Target, an adenine methyltransferase from Flavobacteriales: MAIHEAKGKSDEWYTPKYVFDALEIEFDLDVASPVQKTDVPCGDIITSNSLEKDWFGFVWMNPPWCSTKDKMGWIVKFVKHGKGIGLMPDSTSSEWWQYFANNCDALLFTNHRIKFIRPDGTKGDNPANGTTLFAISEKAVNALKKAEENGLGKLFYPVKK

Starting design, a 63-residue minibinder: ETRRERLRRILEEEEDPIIVILADALLEAVGEEGIDRIIEAVERKDIDALIDAVMREVFRRRQ

The site was a helical surface of the target, with nonpolar and aromatic residues (Leu51, Met72, Val76, Tyr99) among charged ones such as Lys69, Lys80 and Glu95. Binder helix 2 lay against target Leu51, Gly73 and Val76, and its Asp24 formed a salt bridge with target Lys80. Binder helix 4 ran past target Lys69, Glu95, Tyr99 and Asn102. All structures and outcomes here were computed rather than measured, and experiments might show otherwise. Each step edited the template, meaning the best binder design up to that point.

Step 1 made M55F in helix 4, where Met55 had packed against target Glu95 and Tyr99. The variant was predicted to bind worse. Phe55 kept only the Glu95 contact, and binder Arg61 lost its hydrogen bond to target Asn103. In these surroundings, the rigid ring may have fitted less readily than flexible methionine.

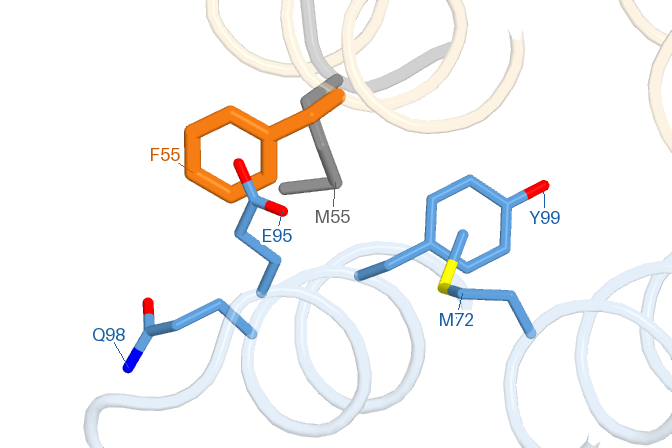
M55F, with the old side chain in gray, the new one in orange, and target Met72, Glu95, Gln98 and Tyr99 in blue. Each close-up shows one of several predicted models, with close polar atoms joined by dashes; a bond that most other predictions lack is treated as absent in the text.

Step 2, M55Q, offered target Glu95 and Tyr99 a polar side chain of about methionine's length. It ranked worse. Gln55 touched both residues and hydrogen-bonded to the Glu95 backbone, while binder Arg61 again lost its bond. The new bond possibly failed to repay the cost of drawing an amide out of water.

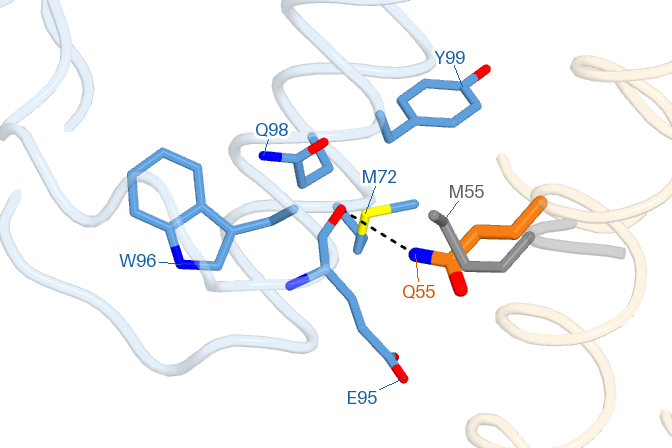
M55Q beside target Met72, Glu95, Trp96 and Tyr99.

Step 3 paired I21Y with D52M. Ile21 in helix 2 had nestled among target Leu51, Gly73, Val76 and Lys77, and Asp52 in helix 4 had sat near the similarly charged target Glu95. By the model, this design was far less likely to bind, and it could not be placed reliably. Tyrosine may have been too bulky for the site, though neither edit was tested alone.

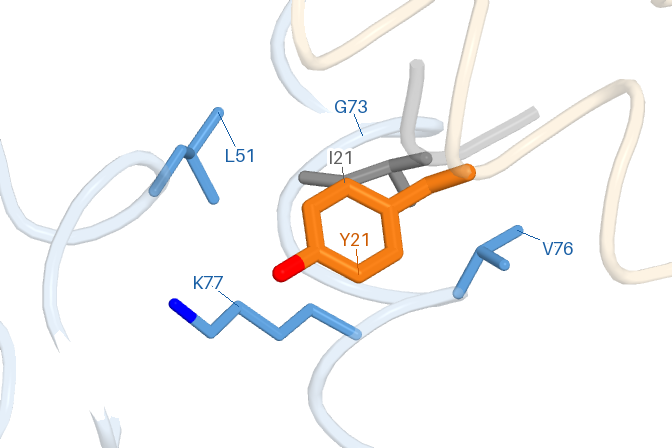
I21Y among target Leu51, Gly73, Val76 and Lys77.

Step 4 combined P17A, I18S, I21L and M55N. In helix 2, Pro17 had rested on target Leu51 and Glu52, and Ile18 on target Asp70 and Gly73; Ile21 and Met55 had the contacts already described. The variant underperformed badly in silico, leaving its position uncertain. Smaller or more polar side chains probably removed nonpolar packing from both helices.

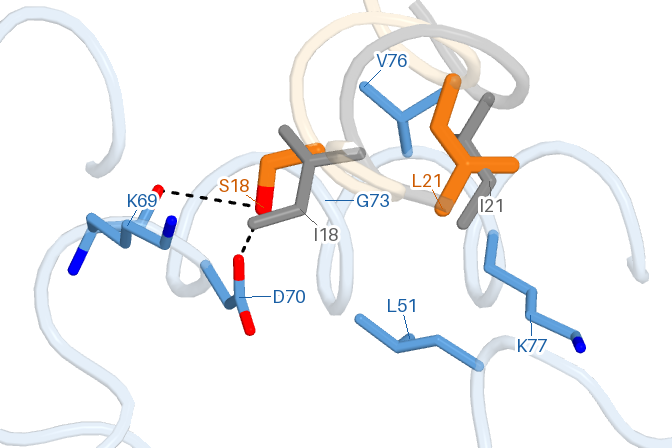
I21L and I18S with target Leu51, Asp70, Gly73, Val76 and Lys77.

In step 5, E15Q changed a loop residue that had grazed target Glu52, and I47G removed a helix 4 side chain that had leaned on target Lys69. A much weaker binder was expected, and no dependable pose emerged. Glycine offers no side-chain packing and tends to destabilize helices, making it a plausible but unproven cause.

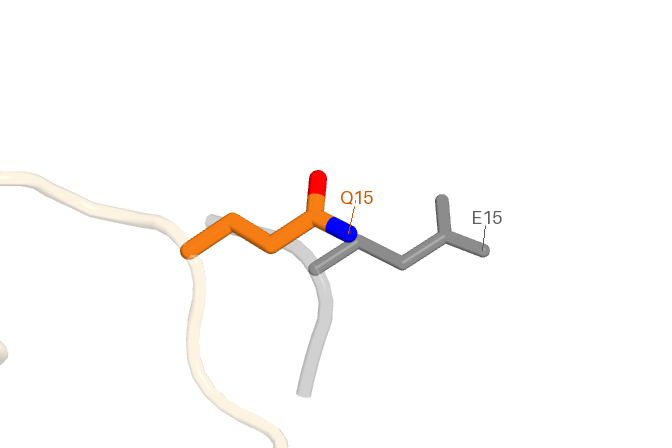
E15Q, with the variant overlaid on the template's pose and no target residue near enough to draw.

Step 6 made E15H alone, at the same loop position on the fringe of target Glu52. It ranked worse. His15 still only brushed that residue, while binder Ile18 lost its contact with target Gly73, suggesting that the loop influenced how helix 2 sat.

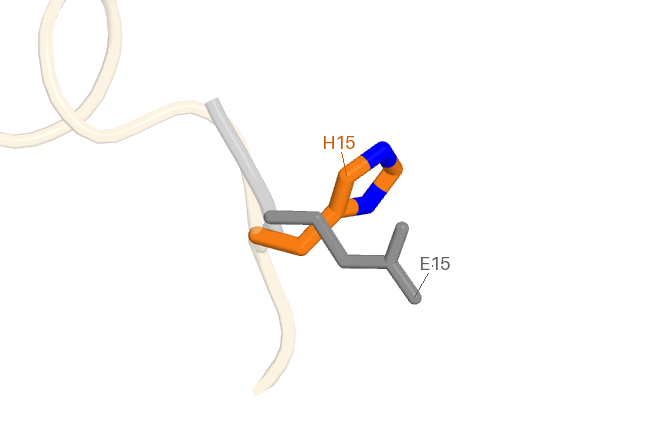
E15H, with no target residue within drawing distance.

Step 7 isolated P17A, removing the ring that had lain against target Leu51 and Glu52. The design was predicted to bind far worse and had no trustworthy placement. Proline may have supplied both a compact nonpolar surface and a constrained backbone early in helix 2. This edit alone could have accounted for step 4, although that did not clear the other three.

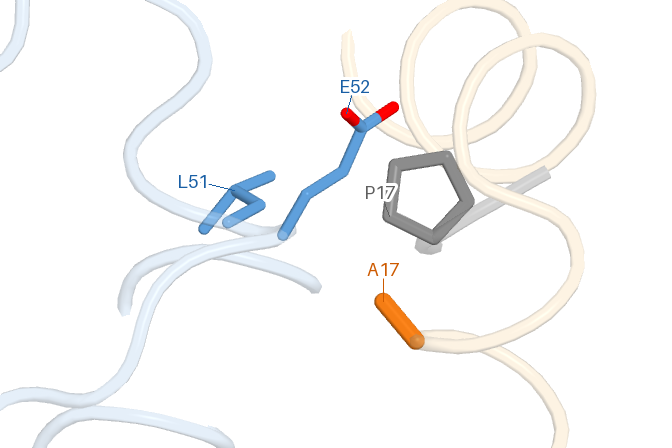
P17A overlaid on the template's pose, next to target Leu51 and Glu52.

Step 8 introduced F59R in helix 4, where Phe59 had made no lasting contact with the target. The variant outperformed the template in silico and replaced it. Arg59 had no steady partner either, so direct contacts did not explain the gain. Exchanging a possibly exposed aromatic ring for a charged, helix-favoring residue may have helped.

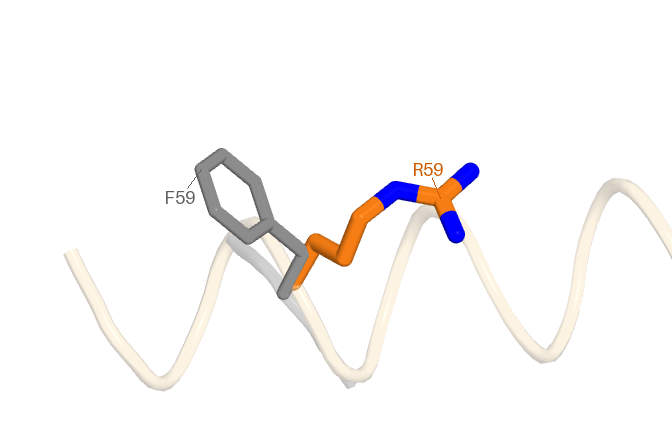
F59R, with no target residue close enough to appear.

Step 9 applied P17D, I18L, L22G and D52E. In the new template, Pro17 touched target Leu51 and Glu52, Ile18 met target Gly73, Leu22 covered target Met72 and Val76, and Asp52 remained near target Glu95. The result ranked far worse, with no reliable bound arrangement. Losing the proline and putting glycine into helix 2 probably undermined that face of the binder.

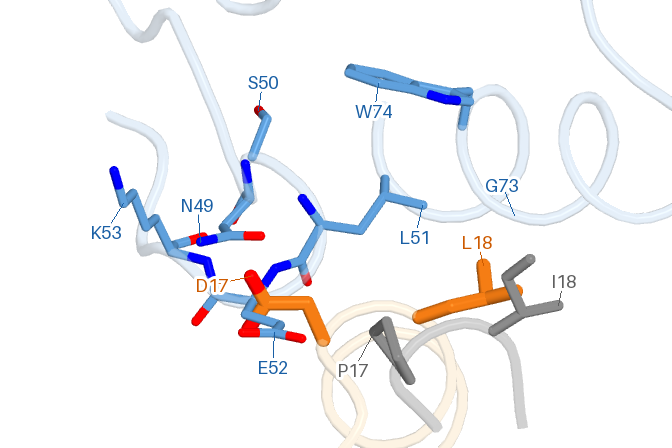
P17D and I18L overlaid on the template's pose, near target Leu51, Glu52, Gly73 and Trp74.

Step 10 brought together I21Y, L22I, I51F and M55H. Binder Ile21 and Leu22 had shared target Val76, Ile51 had packed against target Lys69 and Met72, and Met55 against target Glu95 and Tyr99. The model judged binding far less likely and could not settle on a pose. Three new rings may have crowded the interface, and I21Y had also been part of the large drop in step 3.

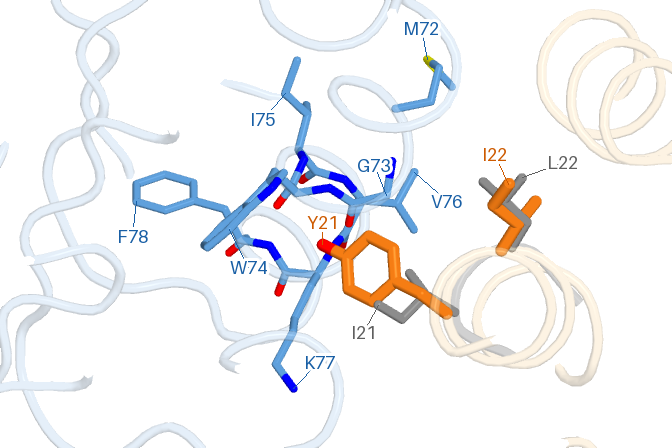
I21Y and L22I overlaid on the template's pose, with target Met72, Gly73, Val76 and Lys77.

Step 11 made L22V and V58I. Leu22 had contacted target Met72 and Val76, and Val58 in helix 4 had contacted target Tyr99 and Asn102. Conservative as the edits were, predicted binding was far worse and the placement was uncertain. The shorter, β-branched valine may not have reached the patch that leucine covered, but the two effects were not separated.

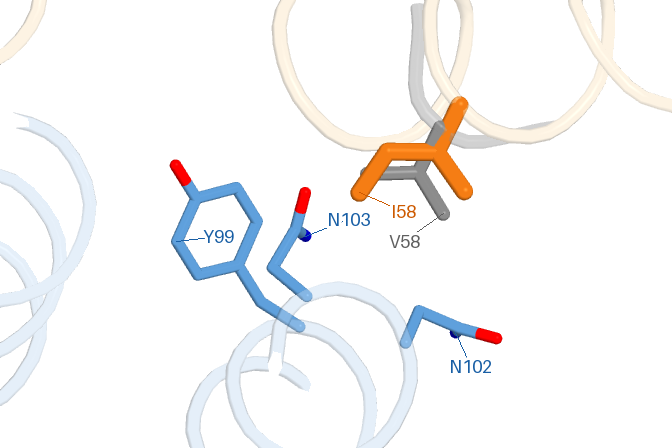
V58I beside target Tyr99, Asn102 and Asn103.

Step 12 tried M55F on the template carrying Arg59, in which Met55 still lay against target Glu95 and Tyr99. The variant underperformed in silico. Yet Phe55 reached target Met72, Glu95, Trp96 and Tyr99, and binder Arg59 gained a salt bridge with target Glu95. These contacts did not explain the decline, a reminder that touching more residues need not mean fitting better.

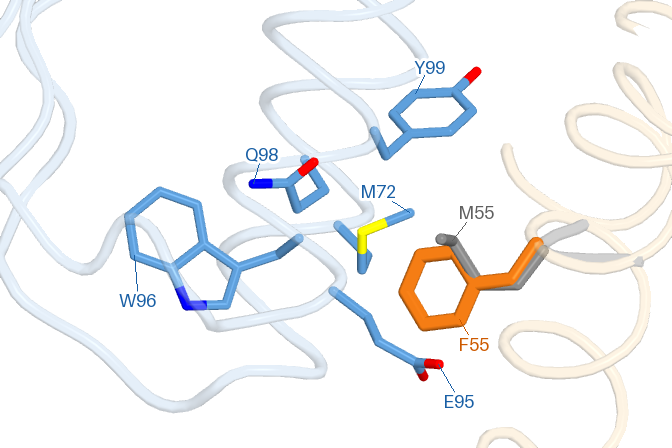
M55F among target Met72, Glu95, Trp96, Gln98 and Tyr99.

Step 13 made R62Q near the end of helix 4, where Arg62 had hydrogen-bonded to target Asn102. The ranking was essentially unchanged, and the template was kept. Gln62 preserved that bond, and a backbone hydrogen bond to target Lys161 appeared. A neutral polar group seemed to serve about as well as a charged one.

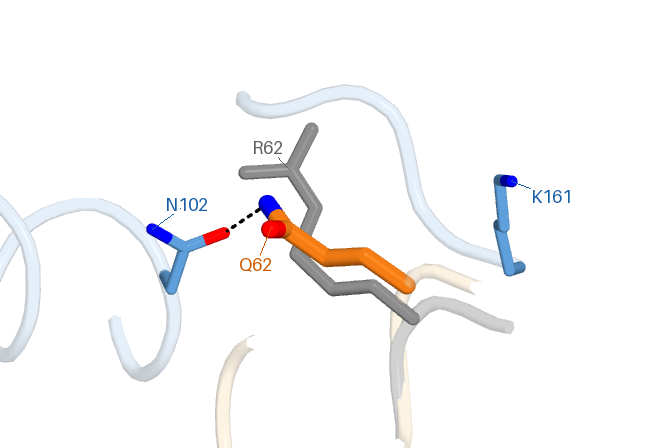
R62Q with target Asn102 and Lys161.

Step 14 combined E28N, I47V, I51L and V58F. Glu28 in helix 2 had no steady partner, Ile47 and Ile51 had met target Lys69, Ile51 also target Met72, and Val58 target Tyr99 and Asn102. This design was expected to be a far weaker binder. The edited positions kept their partners, Phe58 added target Gln98, and target Glu95 paired with binder Arg59 and no longer lay near binder Asp52. However, binder Leu22 came away from target Met72 and Val76, a loss that may have outweighed those gains.

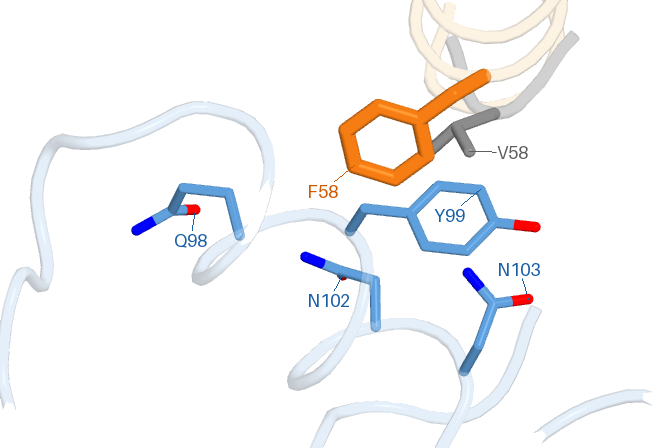
V58F beside target Gln98, Tyr99, Asn102 and Asn103.

In step 15, D52E lengthened the acid near target Glu95, and V58M replaced the valine lying on target Tyr99 and Asn102. The variant was predicted to bind better and became the template. Binder Glu52 made no persistent target contact, while Met58 kept both of valine's partners. Eased charge repulsion or the greater helix propensity of both new residues could have contributed; neither edit could be credited alone.

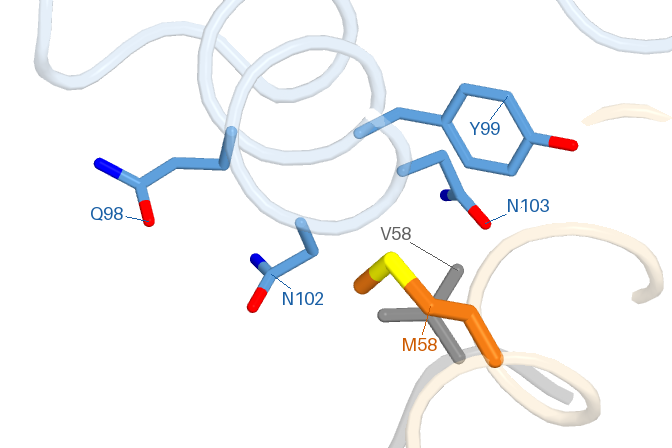
V58M beside target Gln98, Tyr99, Asn102 and Asn103.

Step 16 introduced V20K, I51V, V54I and M55F. Val20 in helix 2 had no regular target contact, Ile51 had touched target Lys69 and Met72, Val54 target Tyr99, and Met55 target Glu95 and Tyr99. The design ranked better, and all four edits were carried forward.

Lys20 remained unengaged, Val51 kept isoleucine's partners, Ile54 added target Met72, and Phe55 settled against target Thr68, Met72, Glu95 and Trp96. Elsewhere, binder Ile18 gained packing with target Leu51, and binder Asp48 with target Lys69. Binder Glu52 came close to target Glu95, however, and binder Met58 and Arg62 stopped packing against target Asn102. Since M55F alone had twice ranked worse, the reshaped neighbors may have made room for the ring, though the gain could also have come from the other edits.

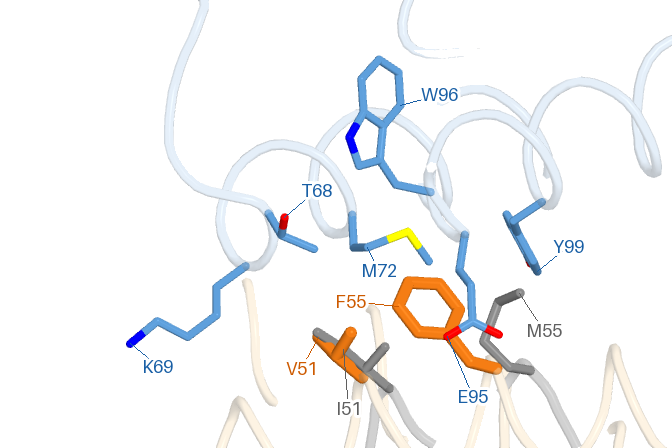
M55F and I51V with target Thr68, Lys69, Met72, Glu95, Trp96 and Tyr99.

Step 17 made L22A and V51Y. Both old residues had touched target Met72, with Leu22 also on target Val76 and Val51 on target Lys69. The variant underperformed by a wide margin in silico. Ala22 lost both contacts, whereas Tyr51 kept valine's partners and hydrogen-bonded to the backbone of target Lys69 and Gly73. Contacts shifted along helix 4: Ile54 left target Met72, and Phe55 traded target Thr68 for Tyr99. The new bonds probably could not offset the missing leucine and the altered packing.

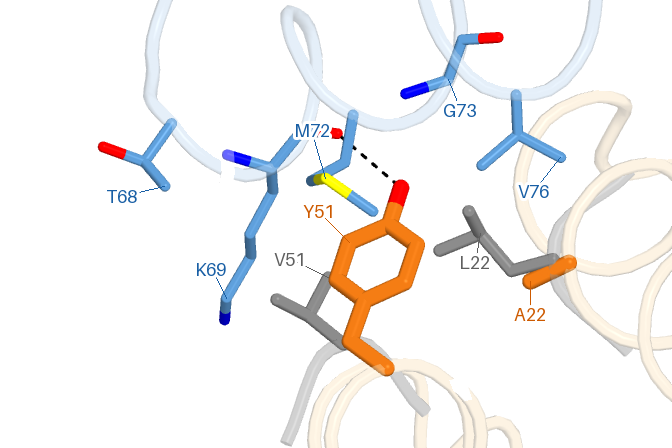
V51Y and L22A with target Thr68, Lys69, Met72, Gly73 and Val76.

Step 18 placed G31P in a binder loop, where Gly31 had no sustained target contact. Predicted binding was about the same, so the edit was not adopted. Pro31 did not engage the target either, and the loop apparently tolerated a stiffer backbone.

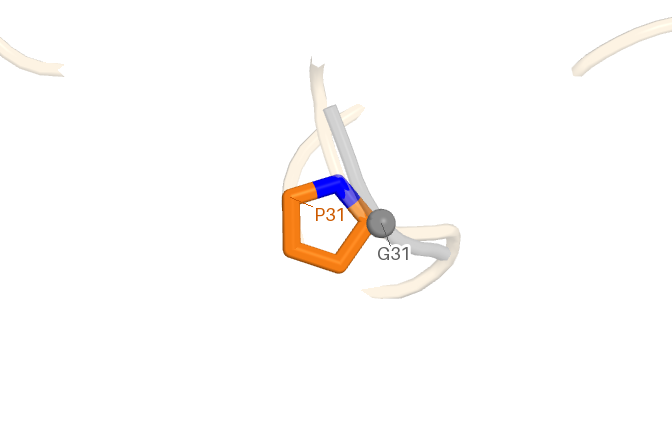
G31P, with no target residue near enough to be shown.

The best design was the template from step 16, which carried V20K, I51V, D52E, V54I, M55F, V58M and F59R. It ranked far better than the start, and its interface was predicted with confidence.

Final design: ETRRERLRRILEEEEDPIIKILADALLEAVGEEGIDRIIEAVERKDIDALVEAIFREMRRRRQ

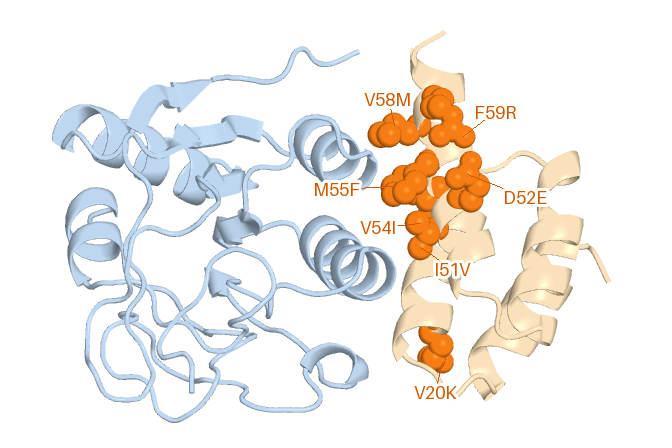
The final complex, with the target in pale blue, the binder in pale orange, and side chains that differ from the start as orange spheres.

Overall, the predictions favored keeping the contact face of binder helix 2 intact: proline at 17 against target Leu51 and Glu52, isoleucines at 18 and 21 around target Leu51, and leucine at 22 on target Met72 and Val76. Every variant that edited this group ranked far worse, although only Pro17 was changed in isolation. The salt bridge from binder Asp24 to target Lys80 persisted but was never tested.

On helix 4, they favored nonpolar side chains sized as a set: Ile47 and Val51 against target Lys69, Ile54 spanning target Met72 and Tyr99, Phe55 against target Met72 and Trp96, and flexible Met58 along target Glu95, Gln98 and Tyr99. Phe55 was favored only alongside other edits, including those at 51 and 54. Polar residues suited the helix end, where Arg59 ultimately paired with target Glu95 and either arginine or glutamine at 62 hydrogen-bonded to target Asn102. Binder Glu52 was tolerated near target Glu95 despite their like charges. The designs to avoid, judging mostly from combined edits, were those that removed Pro17, shortened Leu22, put glycine in a contacting helix, or placed aromatic rings at binder positions 21 or 51.